# Side-chain swaps in a minibinder against BolA-like protein 3

The binder covers a patch of BolA-like protein 3, from Neoptera, where a helix, neighboring strands and loops present hydrophobic side chains among charged ones. All structures and outcomes here are computed, so every change in binding is a prediction rather than a measurement.

Target: MSFRKIQQFLSKLNKIEIIPRLYSATTEFTTIPAEVKMQSILKQKFPLAHSIQVVDVSGGCGAMYEISVTAPEFKGLSIVKQHMLINEVLKQEIKEMHGLRIHTEIPK

Starting binder: NKKKKIKKILKKMKKIPKKIAKLLPGKKEKRIIYEFFYQAQYVLNNADDDEDGLKYAEIQFEFFKRLLKKIQ

Backbone model:
């Protein structure tokens, strides 16, 4: 879905109905949200992670994500290496994205 | 030299967020695009490995190009 179509979709929803509550409730049985899928993939790669968060920051349209990972696997790695580890783990999912913001932390 | 390539990509990429922001409907979406660029710039300015830096720069540049192409 293009970002322009996302803009049109959000504008339409704002005029018609209260969508955020219905939107979050509609996908329980037949569709795994992309956030949950990516969180599961990250958890498999970083099993010792203290925190893994995946958030759709494009208004629920699946175009842009913010990912935060706190994991001991980042010890001794520069920021770019830490981010590239996440990019490599999610390389298939990244093909469908239009933006990704990564935050990495090393636990104490 | 990979370090020069990274700086060239960053210079080219710097031009795109303003174009994208003009096409976005609200302040939140505009802020997000600038925040994405500033993070990419921060990561690249602190890259200690030119191979990983170049790969990261190419990934980020593709995101901005892809987004601009889809919005226009």
């Amino acid at each position: 879905m293009s970002f322009r179509k996302i803009q049109q979709f959000l504008s339409k929803l704002n005029k018609i109905e209260i969508i955020p509550r219905l939107y979050s409730a509609t996908t329980e049985f037949t569709t795994i949200p992309a956030e949950v899928k990516m969180q599961s993939i990250l958890k498999q790669k970083f099993p010792l992670a203290h925190s893994i968060q995946v958030v759709d920051v494009s208004g629920g349209c699946g175009a842009m994500y913010e990912i935060s990972v706190t994991a001991p696997e980042f010890k001794g790695l520069s920021i770019v290496k830490q981010h590239m580890l996440i990019n490599e783990v999610l390389k298939q999912e990244i093909k469908e994205m239009h933006g990704l913001r990564i935050h990495t932390e090393i636990p104490k | 030299n990979k370090k020069k390539k990274i700086k060239k990509i960053l210079k080219k990429m710097k031009k795109i967020p303003k174009k994208i922001a003009k096409l976005l409907p609200g302040k939140k979406e505009k802020r997000i695009i600038y925040e994405f660029f500033y993070q990419a710039q921060y990561v690249l300015n602190n890259a200690d490995d030119d191979e990983d830096g170049l790969k990261y720069a190419e990934i980020q540049f593709e995101f901005f190009k892809r987004l601009l192409k889809k919005i226009q």

The 72-residue binder uses its second and third helices. Its F36 and F63 lie against the target strand around L100, while V43, Y56 and I59 cover the target helix from I79 to N87. Each variant is made from the template, the best design so far. Residues belong to the binder unless assigned to the target.

## E35->W, Y42->W, V43->Y, I71->Y

These four aromatic swaps have a strongly negative predicted effect, and the binder cannot be placed reliably. Losing the E35 salt bridge to target R101 may contribute, as may crowding where V43 meets target I79 and V80.

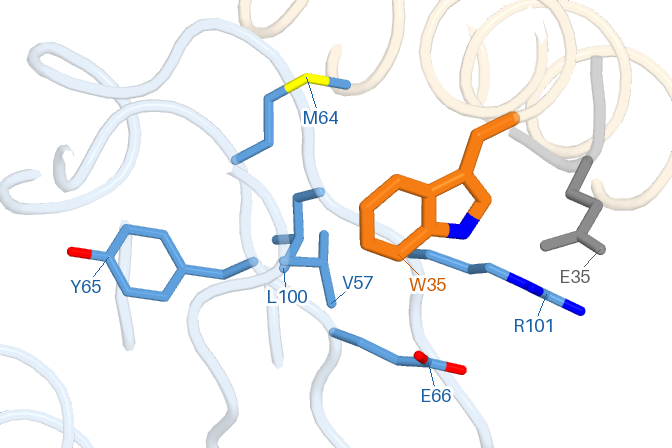
E35->W on the template's pose, with the old side chain gray, the new one orange and target residues, including M64 and R101, blue. Here and below, any dashes link polar atoms that lie close in one sampled model; only those that persist from model to model count as bonds in the text.

## L23->Q, I33->Y

This pair is predicted to destabilize the complex. Position 23, in the first helix, has no lasting contact before or after, and Y33 rests on target M64 as isoleucine does. The contacts leave the loss unexplained.

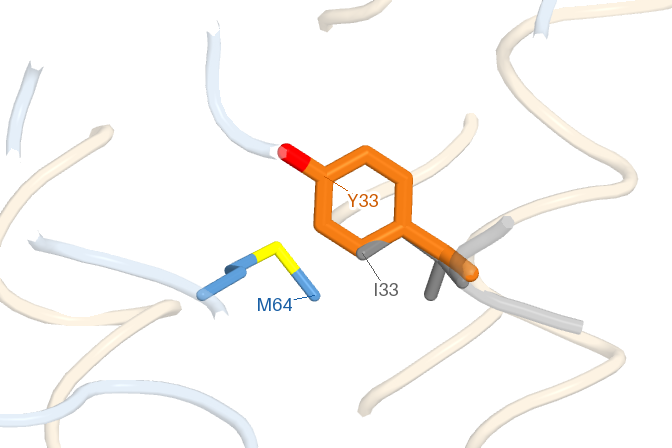
I33->Y beside target M64, with the old binder laid onto the new pose.

## L23->R, F36->L, D48->Q, Q60->E

The predicted effect is strongly negative, with no dependable binding geometry. Leucine may fill less of the space F36 occupies between target M64 and R101, and the loop hydrogen bond from D48 to target S78 may suffer too.

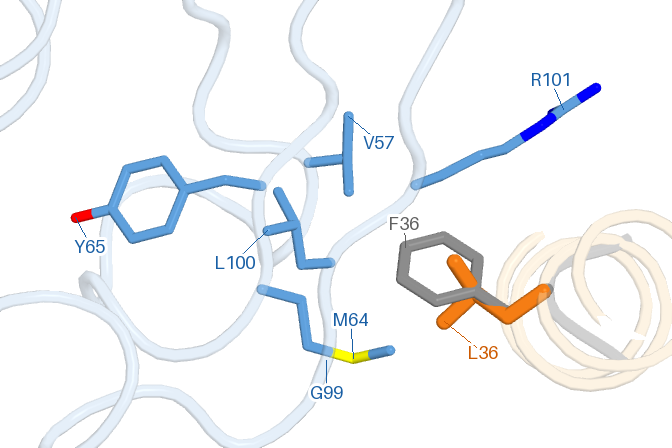
F36->L on the template's pose, near target M64, L100 and R101.

## I32->E, V43->I, Y56->D, I71->V

Together these are predicted to destabilize the complex greatly, leaving its arrangement uncertain. Y56 normally covers target V80, H83 and M84. A short, charged aspartate probably suits that largely nonpolar patch poorly, though its effect is not isolated.

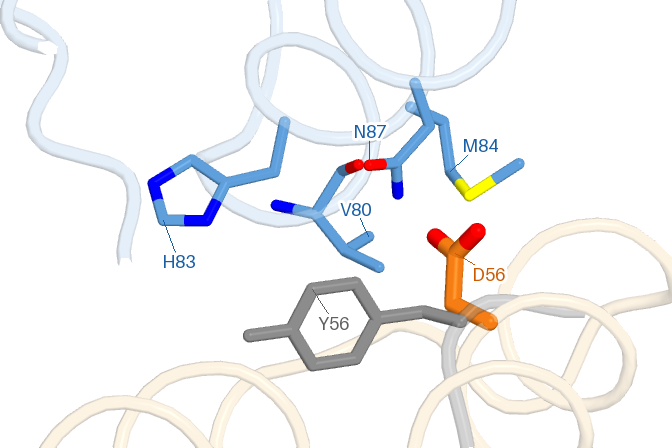
Y56->D on the template's pose, near target V80, H83, M84 and N87.

## L23->A, E29->H, I32->V, Q60->R

This set has a large negative predicted effect. H29 and V32 both settle against target M64, but R60 only grazes the region around target N87, and F63 loses target H98. The added contacts apparently do not repay the disturbance.

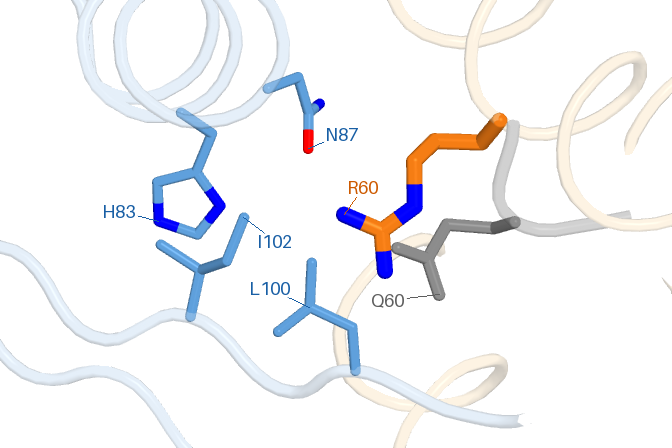
Q60->R among target H83, N87, L100 and I102.

## L23->R, Q72->D

The predicted effect of this pair is about neutral, so the template stays. The binder shifts, but R23 only brushes target K12, and the terminal residue has no steady partner in either form.

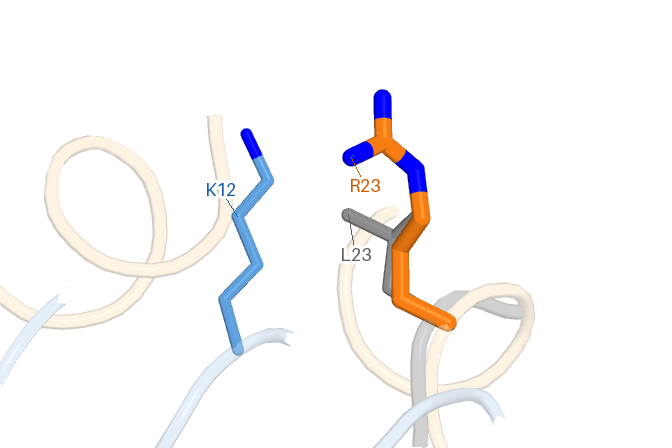
L23->R near target K12, with the old binder laid onto the new pose.

## L67->H

Histidine at 67 is predicted to stabilize the complex, and this variant becomes the template. Like leucine, it sits on the third helix against target M64 and H98. A flat, partly polar ring may suit that site better, although the unchanged partners do not establish why.

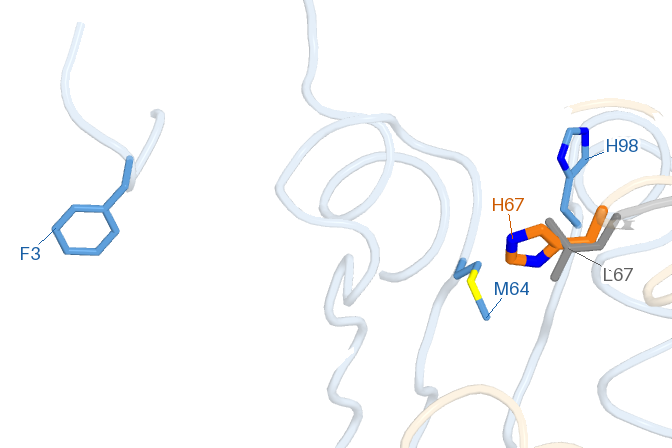
L67->H with target F3, M64 and H98.

## I32->E

This single swap has a strongly negative predicted effect. I32 lightly touches target V57 and M64, whereas glutamate keeps neither. The binder moves, separating I33 from target M64 and E35 from target R101. Charge seems unwelcome at this hydrophobic rim.

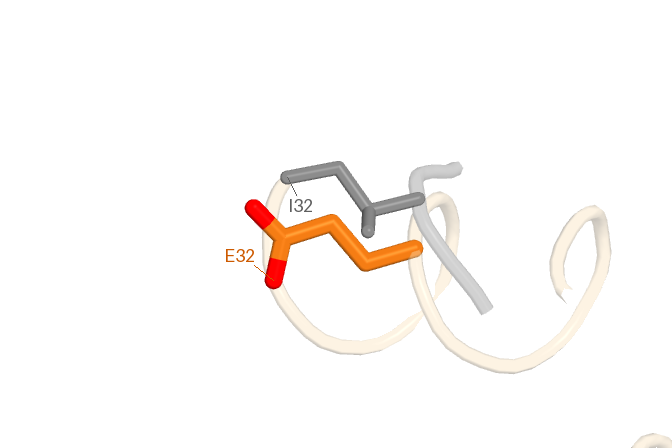
I32->E with the old binder laid onto the new pose and no target residue close enough to draw.

## F36->D, Q39->N, Y56->L, F63->I

These swaps are predicted to destabilize the complex severely, and no trustworthy pose emerges. Three aromatic rings leave the interface at once, while position 39, which hydrogen-bonds to the backbone of target I102, is shortened. Their contributions cannot be separated.

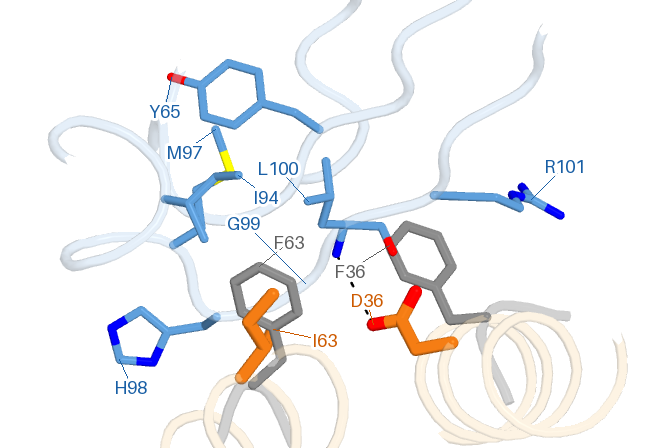
F63->I and F36->D near target I94, H98, L100 and R101.

## F36->S, V43->L, D52->S, I59->M

Here the predicted effect is large and negative. S36 trades the ring's broad packing for a hydrogen bond to the backbone of target L100. S52 gives up a salt bridge to target K81, L43 loses target V80, and M59 loses target M84. Both halves of the interface appear to loosen.

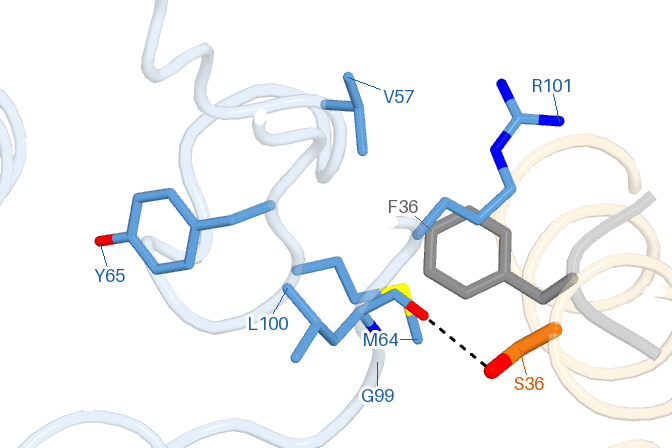
F36->S beside target M64, G99, L100 and R101.

## I32->E, Q39->N

The pair is predicted to destabilize the complex greatly, with no reliable placement of the binder. Asparagine may be too short to reach the backbone of target I102, but I32->E alone is already very costly.

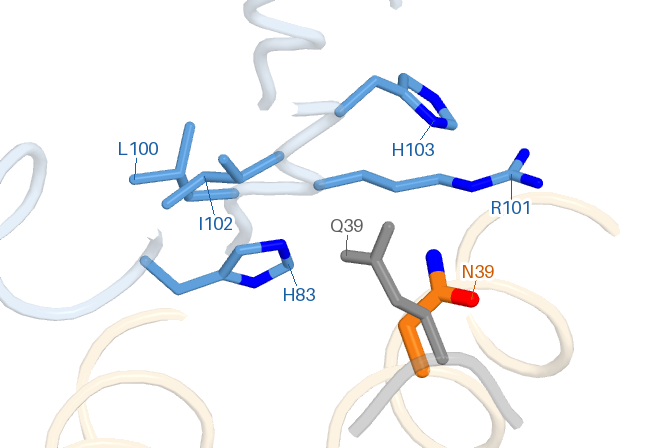
Q39->N on the template's pose, near target H83, R101 and I102.

## K55->E

Reversing this charge has a negative predicted effect. Either side chain lies against target M84, but glutamate puts a negative charge near target E88. Repulsion is the likely cost.

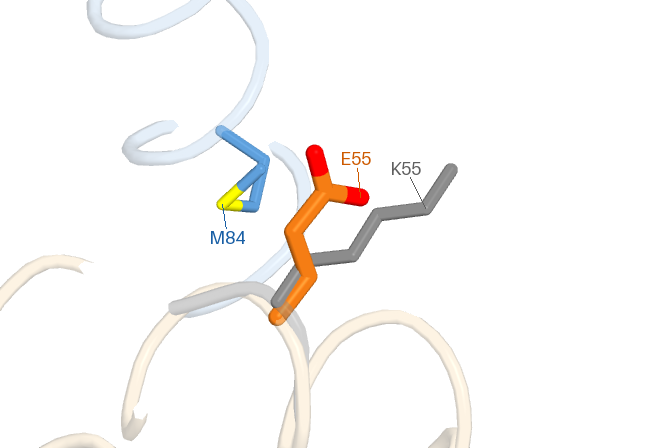
K55->E beside target M84.

## F36->I

Isoleucine at 36 is predicted to destabilize the complex strongly. It keeps target G99, L100 and R101 but no longer reaches target V57 and M64. Despite new contacts elsewhere, a smaller, branched hydrophobe seems a poor substitute for the ring.

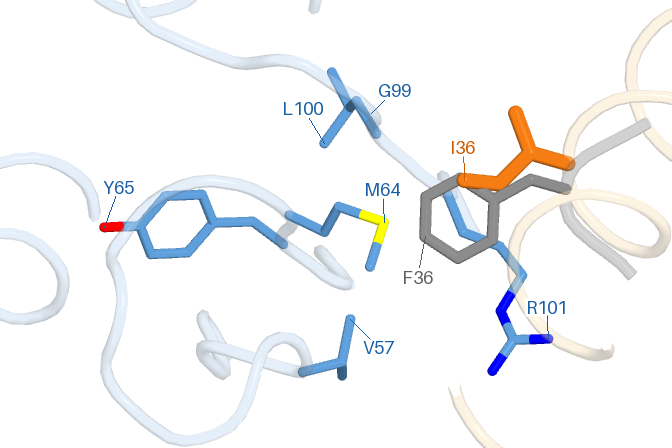
F36->I with target V57, M64, L100 and R101.

## K3->R, K55->E, Q60->H, F63->I

The predicted effect is positive, and all four swaps enter the template. Where Q60 only skims target L100, H60 packs against it and hydrogen-bonds to target N87. I63 keeps most of the phenylalanine's partners, losing target M97, and R66 and H67 gain hydrogen bonds to the target backbone.

H60 is a plausible source of the gain, but no variant isolates it. R3 makes no steady contact, and E55, unfavorable alone and still near target E88, may simply be a passenger.

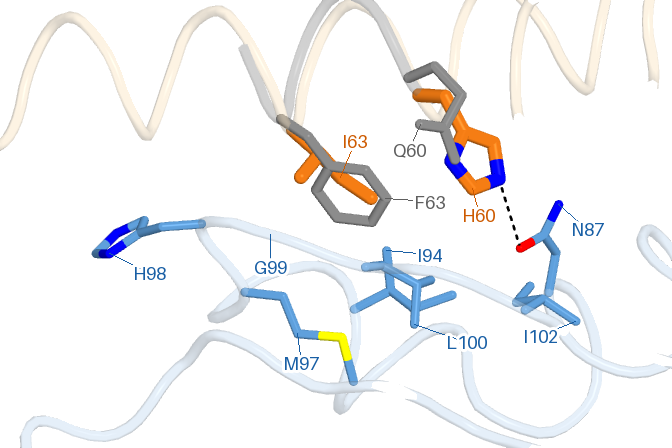
F63->I and Q60->H among target N87, I94, H98 and L100.

## V43->I

This conservative swap has a strongly negative predicted effect, and the pose becomes unreliable. V43 nestles against target I79, V80 and H83. The fit is presumably too close to accept even one more carbon.

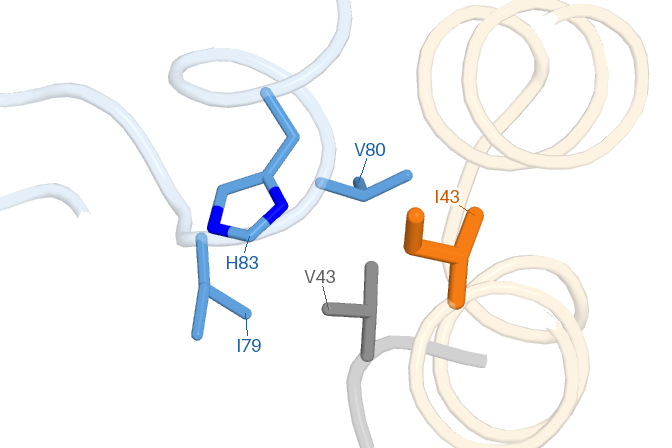
V43->I on the template's pose, against target I79, V80 and H83.

## I33->V, E35->K, F36->N, Q39->N

These second-helix swaps are predicted to destabilize the complex greatly. The binder shifts, position 35 loses its salt bridge to target R101, and N36 scarcely meets the strand. N39 also lacks the hydrogen bond to target I102. Little seems to replace what is lost.

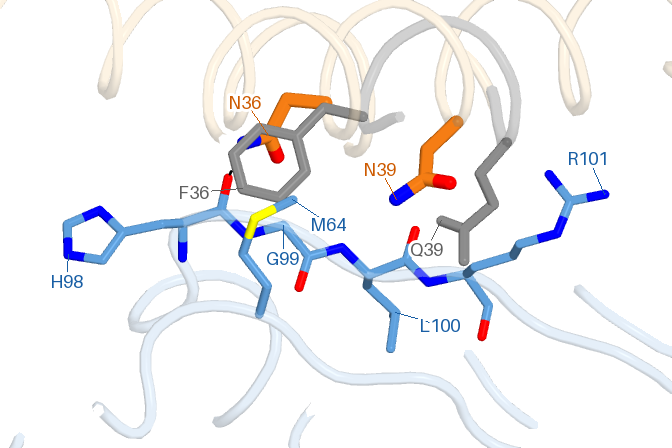
F36->N and Q39->N near target G99, L100 and R101, with the old binder laid onto the new pose.

## G53->E, E55->K

For this pair the predicted effect is strongly negative. E53 gains a hydrogen bond to target S78 and a salt bridge to target K81, but the binder moves. F36 loses target V57, L100 and R101, and K55 has no steady partner. Since lysine at 55 is favored in the earlier direct comparison, the likelier cause is bulk replacing glycine beside target V80.

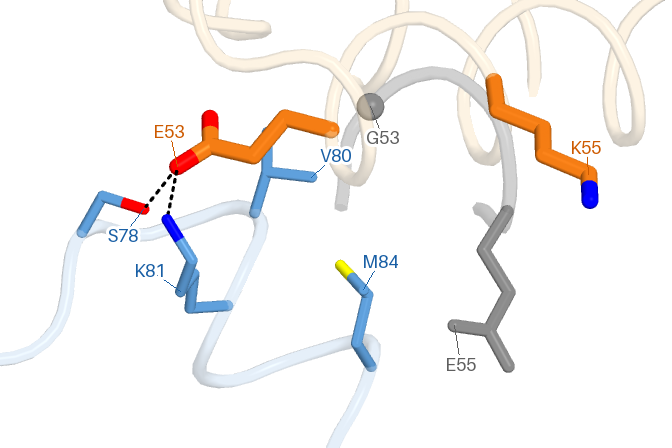
G53->E and E55->K with target S78, V80, K81 and M84.

## E35->K, F36->D

Together these swaps are predicted to stabilize the complex, and both are kept. The salt bridge to target R101 passes from position 35 to D36, which gives up the ring's packing. K35 lies along that same arginine despite their like charges.

A well-placed carboxylate may compensate for the ring in a way that smaller neutral residues do not. Both swaps also occur in strongly disfavored variants, each carrying Q39->N among other changes, so context seems to matter and the credit belongs to the pair.

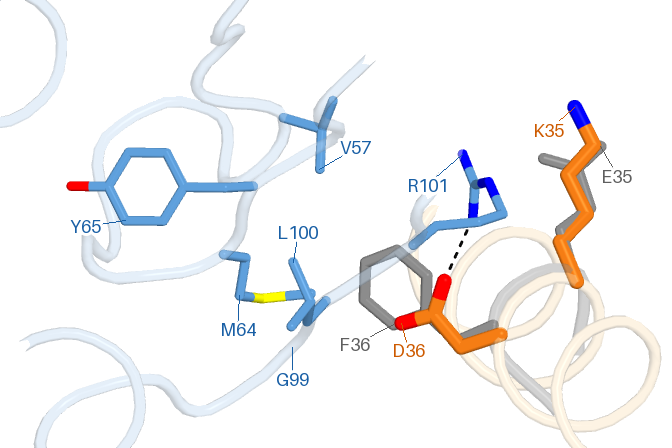
F36->D and E35->K near target M64, L100 and R101.

## The resulting design

This last variant is the best overall, with a large positive predicted effect relative to the start. It carries K3->R, E35->K, F36->D, K55->E, Q60->H, F63->I and L67->H, and its interface is modelled with confidence.

Final binder: NKRKKIKKILKKMKKIPKKIAKLLPGKKEKRIIYKDFYQAQYVLNNADDDEDGLEYAEIHFEIFKRHLKKIQ

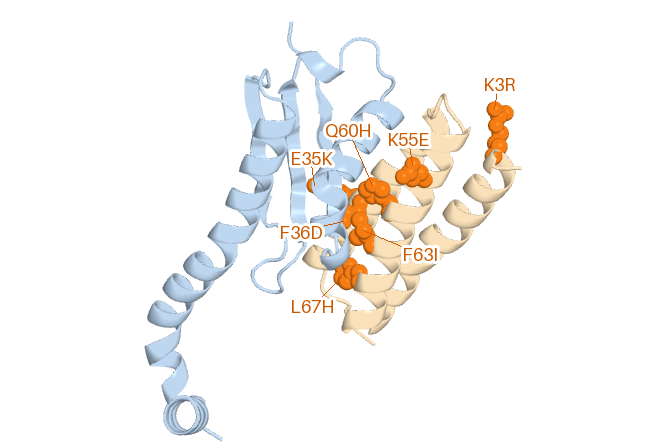
The final complex, with the target pale blue, the binder pale orange and side chains that differ from the start as orange spheres.

## What this target wants from a binder

Along the target helix, the predictions favor close nonpolar packing, with valine specifically at 43. The favored designs retain Y56 and I59 over target M84, D48 at target S78, and the acids D49 and D52 at target K81.

Along the strand, they favor an acid paired with target R101, either E35 alongside F36 or, better, D36 alongside K35. They keep Q39, long enough to reach the backbone of target I102. The third helix does best with H60 at target N87, a hydrophobe at 63, and R66 and H67 hydrogen-bonding to the target backbone.

The predictions argue against extra bulk at 43 and probably 53, glutamate at 32, and smaller neutral replacements for F36. They also disfavor an acid at 55 near target E88 as a lone swap, even though the final design carries one.